Antibody Fv variants against a LysR-family regulatory protein

The target is a LysR-family regulatory helix-turn-helix protein from Thermoactinomycetaceae, or possibly one domain of it.

Target sequence: MEIYQLRYFLTIVKCKNFTKAAKQLHITQPALSKQMKCLEEEMRQKLLLRTRKGVQLTPEGKLLKKHAETILMEVEKVNQYIKKESV

Starting Fv, numbered sequentially along each chain: VH: EVQLVESGGGLVQPGGSLRLSCAASGFTDSYAFVHWVRQAPGKGLEWVAKIIPAYDSAYYADSVKGRFTISADTSKNTAYLQMNSLRAEDTAVYYCSRGGSSSSGGLIEYWGQGTLVTVSS VL: DIQMTQSPSSLSASVGDRVTITCRASQDIYNFLAWYQQKPGKAPKLLIYSADSLQSGVPSRFSGSRSGTDFTLTISSLQPEDFATYYCQQYYGNYGYTFGQGTKVEIK

Backbone model:
């Protein structure tokens, strides 16, 4: 599980649409779709469901969303602290 | 030039609702964190809510959880605070405030001038 | 929640005085502490971030320091425009950012 995959995942959840999320992330939709497939294979669970009303979360996806938000905030704290100390 | 302009404050009865708006201009990062901070008359500063617009992730102080909803429209560079079930203790000047970038977390670099909300019978 | 204990609640000083204001965090917050200045009827203004980093445009007479969970704002030579209320704020938590109760600096 890679940090950039969590950013991609959360962006899809926000946009509820793979094409819109890919545009926001400045990557192609096939690249984004491939990375979400890799993440789901690694977790051995479906995280996202594509429906007529857009992208929805599975129960496992809801769990990941909550923890991914926390993980990314902690990554940012480490980056801010280390960058300051490296001056 | 960076500016934050709040609007939507006013007088409301207990149990009522108001929607505050915060229009931002001069920011190069439309995904920077947005905060609402309030100050009751003669009192200190109290953090109310934040939103991470990149993920539409919202967080609230316990005192407002379940009653207030923060949202953002990144295409308009505008944030909102929907305040429902208002109480007398919600009377305050409400500041819209913002970090300098999406990576700044809880650091508040920019403040609007505030909008007064008065909750009184 | 991380509590911030700020002292003193007020002080009187003369132009040219050295002024020291302190905040203590209820837990380790590393350097995730900011200092703000607020004048009556105005929004707060960021002075210091990361405990000791001076915000752009803030006079060099302002400085911040950290010792463990104790944080200090110092004004080396108080100027007439520095009479205001000062707040510390922790931003270590993922939310629930707390402010000190403030220190009013008044003219003697």
């Amino acid at each position: 599980m890679e940090i950039y995959q969590l950013r991609y995942f959360l962006t899809i959840v926000k946009c509820k649409n793979f094409t819109k999320a890919a545009k926001q992330l400045h990557i192609t939709q096939p690249a984004l779709s491939k990375q979400m497939k890799c993440l789901e294979e690694e977790m051995r669970q479906k995280l996202l469901l594509r429906t007529r009303k857009g992208v929805q979360l599975t129960p496992e996806g809801k769990l990941l969303k909550k923890h991914a938000e926390t993980i990314l905030m902690e990554v940012e704290k480490v980056n801010q602290y280390i960058k300051k100390e490296s001056v | 030039e960076v500016q934050l302009v709040e609007s939507g404050g006013g007088l409301v009865q207990p149990g009522g609702s108001l929607r505050l708006s915060c229009a931002a201009s001069g920011f190069t990062d439309s995904y920077a964190f947005v905060h609402w901070v309030r100050q009751a008359p003669g009192k200190g500063l109290e953090w109310v809510a934040k939103i991470i617009p990149a993920y539409d992730s919202a967080y609230y102080a316990d005192s407002v959880k379940g009653r207030f909803t923060i949202s953002a429209d990144t295409s308009k560079n505008t944030a909102y605070l929907q305040m429902n079930s208002l109480r007398a203790e919600d009377t305050a000047v409400y500041y819209c405030s913002r970090g300098g970038s999406s990576s700044s977390g809880g650091l508040i670099e920019y403040w609007g001038q505030g909008t007064l909300v008065t909750v009184s019978s | 929640d991380i509590q911030m204990t700020q002292s003193p609640s007020s002080l009187s000083a003369s132009v040219g005085d050295r002024v020291t204001i302190t905040c203590r965090a209820s837990q380790d917050i590393y350097n995730f502490l900011a200092w703000y200045q607020q004048k009556p009827g105005k929004a707060p203004k960021l002075l210091i971030y990361s405990a000791d980093s001076l915000q752009s445009g803030v006079p060099s007479r302002f400085s911040g320091s950290r010792s463990g969970t104790d944080f200090t704002l110092t004004i080396s030579s108080l100027q007439p425009e520095d009479f205001a209320t000062y707040y510390c704020q922790q931003y270590y938590g993922n939310y629930g950012y707390t402010f000190g109760q403030g220190t009013k600096v008044e003219i003697k």

All structures and outcomes described here are computed predictions about the interface, and none has been measured.

Step 1, heavy S57D, is predicted to destabilize the complex severely. The serine lies against target E69 and hydrogen-bonds to it, while the variant has no reliable pose. Aspartate would put a negative charge beside that glutamate, so repulsion is a likely cause. The starting design remains the running best.

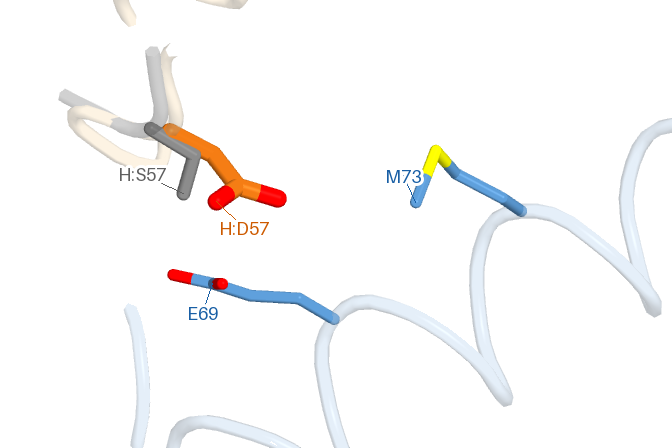
Heavy S57D is laid onto the earlier pose near target E69 and M73, with the old side chain gray, the new one orange and target residues blue. The close-ups each come from a single predicted structure, whose polar contacts are dashed; a bond that most other predictions lack is treated as absent in the text.

Step 2 tries heavy Y59Q/G105F, and predicted binding is essentially unchanged. Glutamine gives up the tyrosine's hydrogen bond to target E69 and its packing on M73, while the new phenylalanine in CDR-H3 reaches target M73, E76 and K77. Other contacts fade, including the hydrogen bond from heavy S57 to target E69. Gains and losses may cancel, and neither swap is kept.

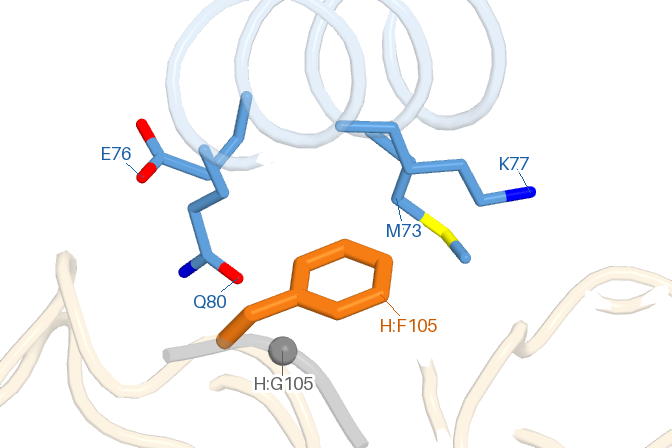
Heavy G105F is shown with target M73, E76, K77 and Q80.

In step 3, heavy Y31F/S57T/S103G with light G96T comes out far behind in the prediction. The original heavy residues meet target Q24, E69 and Q80, respectively, and light G96 has no lasting contact. The variant cannot be placed with confidence, so the loss cannot be traced to any one swap.

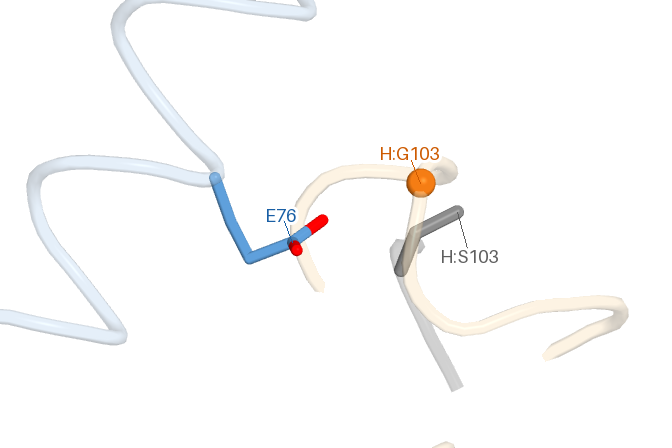
Heavy S103G is shown with target E76.

Step 4 combines heavy P53L/Y59L with light F32L/S50N and is computed to be strongly unfavorable. Beforehand, heavy P53 makes a backbone hydrogen bond to target K14, heavy Y59 meets target E69 and M73, light F32 covers target K77, Q80 and Y81, and light S50 touches target K84. No dependable pose emerges. Trading broad aromatic rings for leucines may cost packing, and removing proline may loosen CDR-H2.

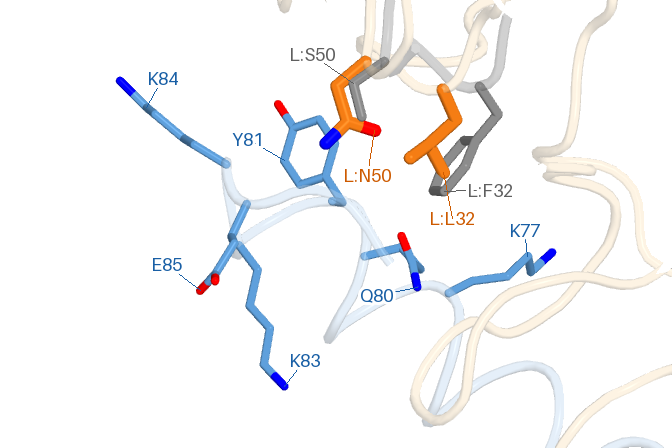
Light F32L/S50N is shown with target residues including K77, Q80, Y81 and K84.

With heavy Y31Q and light N94K in step 5, predicted binding is reduced. Heavy Y31 rests on target Q24, while light N94 packs on target M73 and hydrogen-bonds to E74 and K77. An amide can partner both an acid and a base, whereas lysine might repel target K77, though the variant's pose is too uncertain to check this.

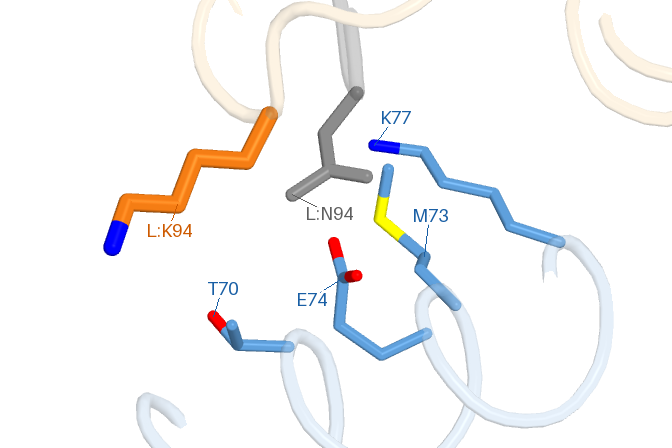
Light N94K appears beside target T70, M73, E74 and K77.

Step 6, light Y30F/S50D/D52S/N94L, falls far behind in the prediction. The swaps remove the charge behind light D52's salt bridge to target K84 and the amide facing target E74 and K77. They also alter light Y30 and S50, which lie against target Y81 and K84. The lost polar pairings are plausible causes, but there is no trustworthy pose to inspect.

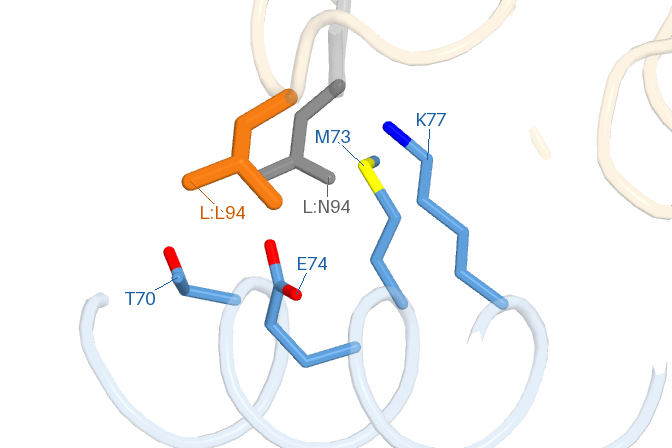
Light N94L appears beside target T70, M73, E74 and K77.

Step 7, light Y91N, is predicted to stabilize the complex. Neither residue makes a steady target contact at this stage, so the contacts do not explain the gain. A smaller side chain may let CDR-L3 or its neighbors settle differently. This variant becomes the running best.

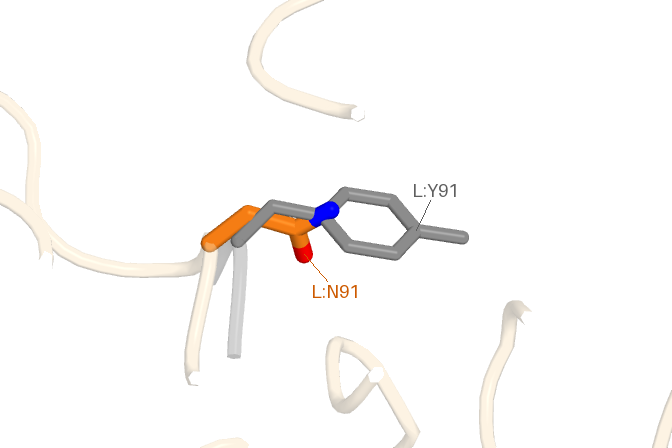
Light Y91N is shown with no target residue close enough to draw.

Light N31L, in step 8, sharply reduces predicted binding. The asparagine packs against target Y81, and with leucine the Fv has no convincing placement. The side chains are similar in size, which suggests that this CDR-L1 site depends on the amide's polarity or shape.

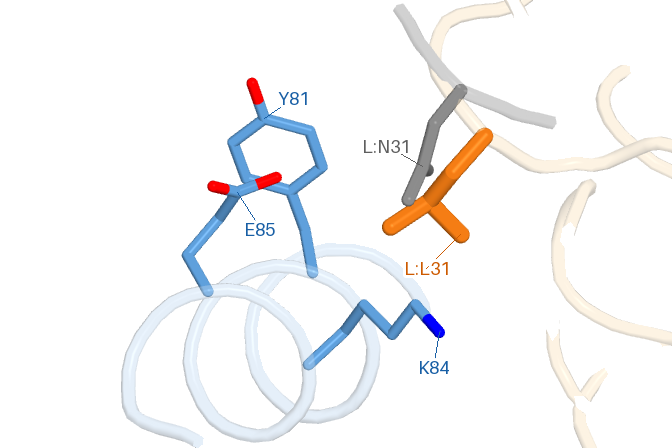
Light N31L is drawn with target Y81, K84 and E85.

Step 9 makes the swap heavy D56G, which is computed to be unfavorable. Aspartate lies against target K14, which glycine only grazes. Elsewhere, heavy F33 replaces heavy I52 on target M73, heavy Y55 reaches target R7, and light F32 meets target Q80. These gains apparently do not make up for losing an acidic side chain beside a lysine, or for a more flexible loop.

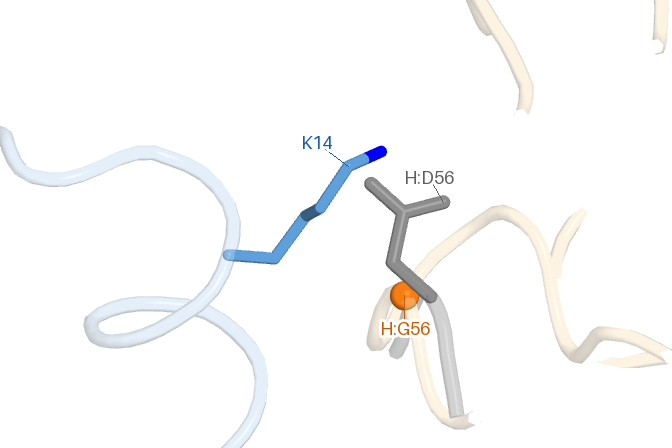
Heavy D56G is drawn with target K14.

Step 10, heavy Y55K/S104A with light N31H/Y92F, is predicted to destabilize the complex greatly. Heavy Y55 sits on target L10 and L72, a hydrophobic patch that probably suits lysine poorly. However, heavy S104, light N31 and light Y92 also touch the target, at Q80, Y81 and K77, and without a reliable pose the cause stays open.

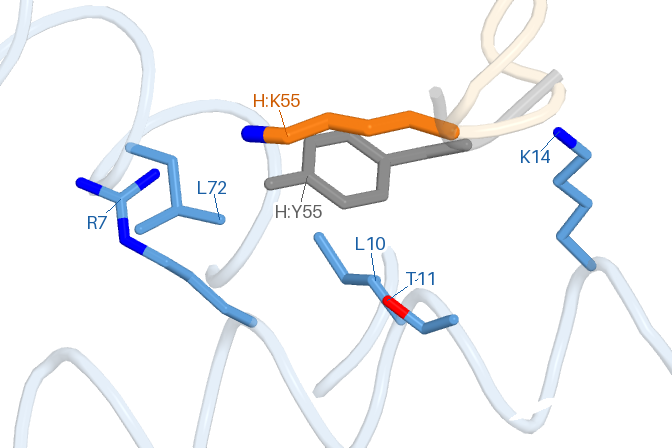
Heavy Y55K is laid onto the earlier pose near target R7, L10, T11, K14 and L72.

For step 11, heavy S57Y/S104N joins light N31R/Y92W, and predicted binding drops steeply. The replaced residues contact target E69, Q80, Y81 and K77, in that order. Every swap adds bulk, so crowding is a reasonable guess, although the new contacts cannot be resolved.

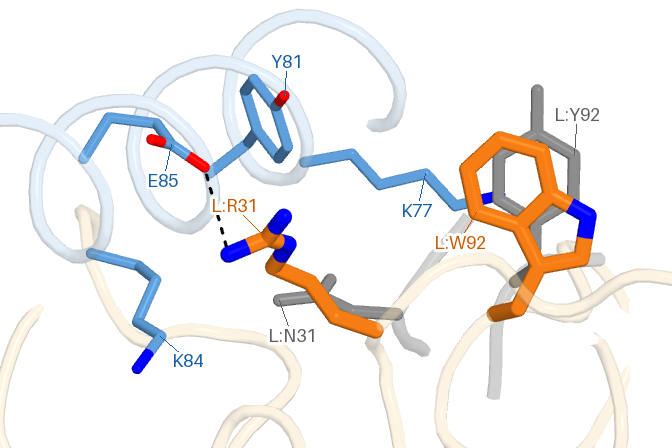
Light N31R/Y92W is shown with target K77, Y81, K84 and E85.

Step 12 pairs heavy Y55F/S57D with light Y30T/N94S and comes out far behind in the prediction. It repeats the aspartate beside target E69 from step 1, which could be enough on its own. It also removes the ring of light Y30 and shortens light N94, which start out against target Y81 and M73. No firm pose is available to separate these effects.

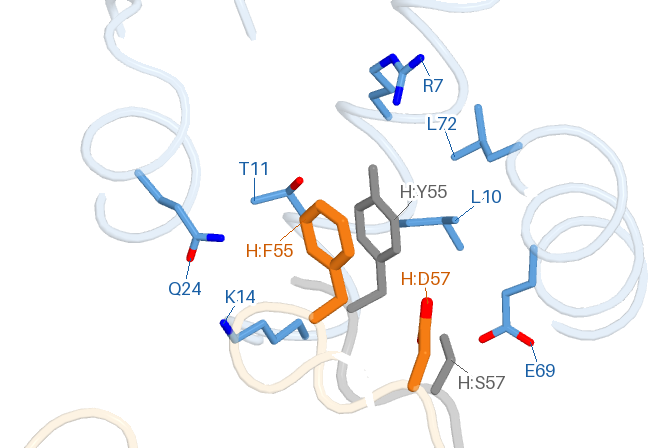
Heavy Y55F/S57D is laid onto the earlier pose near target residues including R7, L10, E69 and L72.

In step 13, heavy G105R with light F32Y is computed to be unfavorable. Arginine forms a salt bridge to target E76, which glycine hardly reaches. Tyrosine keeps the ring's packing on target K77 and Y81 and adds a hydrogen bond to the K77 backbone. Heavy Y55 also gains a hydrogen bond to target R7, but heavy S103 and S104 lose their backbone bonds to target Q80, and heavy I52 leaves target M73. The rearrangement may cost more than the new contacts return, and the pair is not kept.

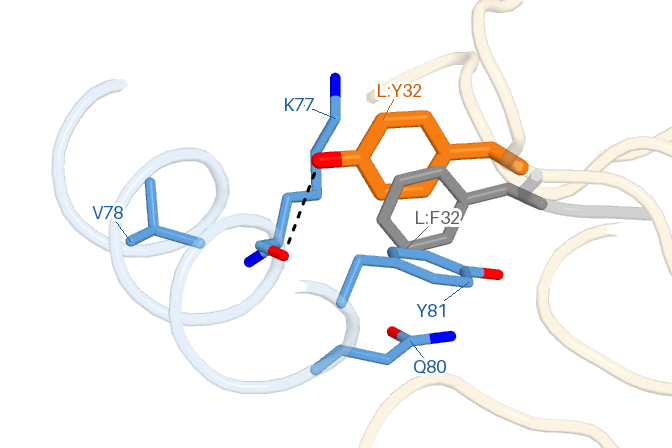
Light F32Y is shown with target K77, V78, Q80 and Y81.

Step 14, light S50V, reduces predicted binding. Both residues pack on target K84, so the contacts offer no explanation. A branched, nonpolar side chain may fit this polar spot less well than a small hydroxyl.

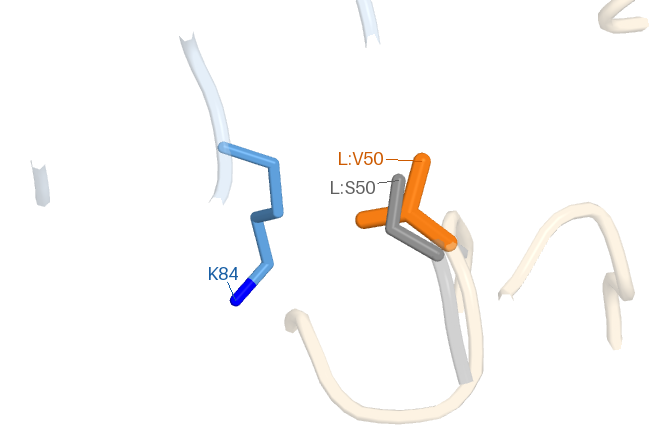
Light S50V appears beside target K84.

Step 15, heavy G105R/G106M, comes out ahead in the prediction. In place of glycines with little contact, arginine makes a salt bridge to target E76 and methionine lies along target E76 and K77. As in step 13, heavy Y55 bonds to target R7, while the CDR-H3 backbone bonds to target Q80 and the heavy I52 contact disappear. Methionine packing against the carbon stems of the charged residues may be what repays that cost, but it is never tested alone. Both swaps join light Y91N in the running best.

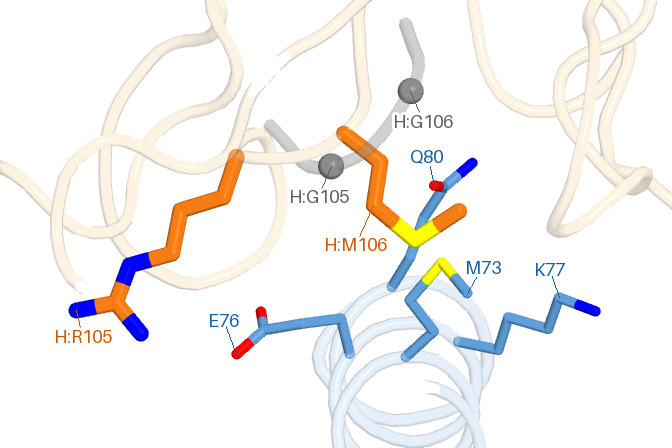
Heavy G105R/G106M is drawn with target M73, E76, K77 and Q80.

Light S50G, in step 16, leaves predicted binding about level. The serine now hydrogen-bonds to target Q80, and glycine loses that contact. New ones may compensate: heavy S102 bonds to target E85, and light Y30 and Y49 pack on target Y81 and V87. The running best keeps its serine.

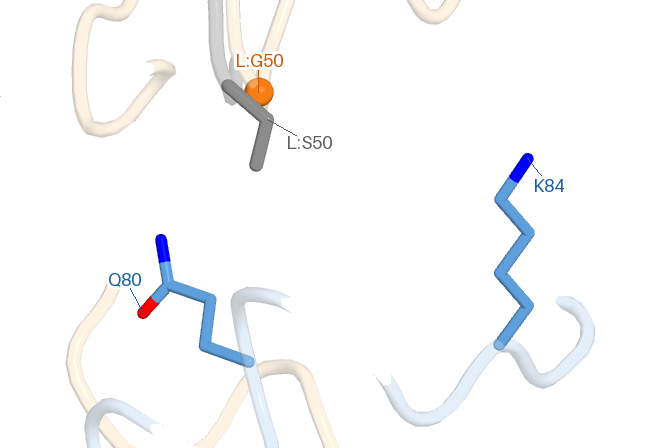
Light S50G is drawn with target Q80 and K84.

Step 17 combines heavy Y59W with light F32Y/G93S/G96V and is predicted to stabilize the complex. Heavy Y59 by now touches only target M73, whereas the larger tryptophan spans E69 and M73, and heavy F33 also closes onto that methionine. Light Y32 keeps the packing on target K77, Q80 and Y81 and adds a hydrogen bond to the K77 backbone. Light S93 just brushes target M73, and light V96 has no steady contact. Broader aromatic coverage is a plausible reason, though no swap is isolated, and all are carried forward.

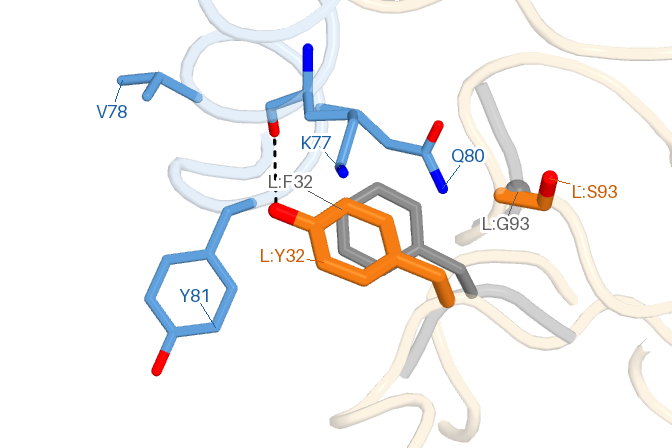
Light F32Y/G93S is shown with target K77, V78, Q80 and Y81.

The best design overall carries heavy Y59W/G105R/G106M and light F32Y/Y91N/G93S/G96V. It comes out far ahead of the start in the prediction, with moderate confidence in its modelled interface.

Final Fv: VH: EVQLVESGGGLVQPGGSLRLSCAASGFTDSYAFVHWVRQAPGKGLEWVAKIIPAYDSAWYADSVKGRFTISADTSKNTAYLQMNSLRAEDTAVYYCSRGGSSSSRMLIEYWGQGTLVTVSS VL: DIQMTQSPSSLSASVGDRVTITCRASQDIYNYLAWYQQKPGKAPKLLIYSADSLQSGVPSRFSGSRSGTDFTLTISSLQPEDFATYYCQQNYSNYVYTFGQGTKVEIK

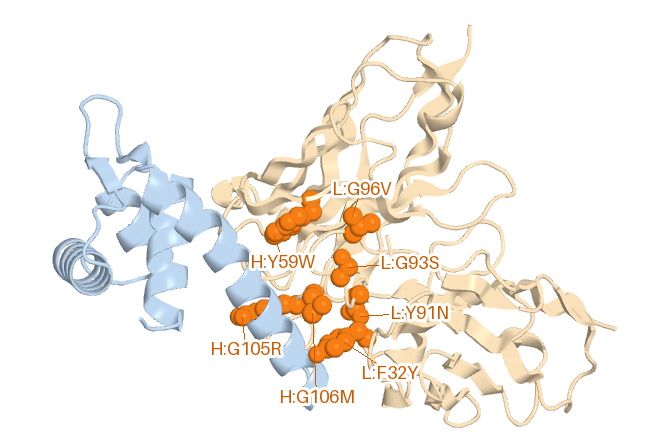
The whole final complex has the target in pale blue and the binder in pale orange, with side chains that differ from the start as orange spheres.

Against this target, the predictions favor a binder that covers the helical stretch from E69 to Y81 with large side chains and well-matched polar groups. Aromatics at heavy 33 and 59 pack on target M73, and tyrosine at light 32 covers target K77, Q80 and Y81. Arginine at heavy 105 pairs with target E76, next to a methionine at heavy 106 that lies along the helix. The swaps among these are favored only in combination, and heavy R105 with light Y32 is computed to be unfavorable without the accompanying changes. Nearby, the ring of heavy Y55 covers target R7, L10 and L72.

Around these, the predictions favor small polar residues: serine at heavy 57 facing target E69, aspartate at heavy 56 beside target K14, and asparagine at light 31 against target Y81. Asparagine at light 91 is favorable on its own and hydrogen-bonds to target Q80 in the final model. Light N94, which bonds to target E74, also looks worth keeping, although it is only ever changed alongside other residues. Light 50 accepts serine or glycine. The predictions argue against an acid facing target E69, glycine at heavy 56, leucine at light 31 and valine at light 50, and most attempts to replace several established contacts at once fall far behind.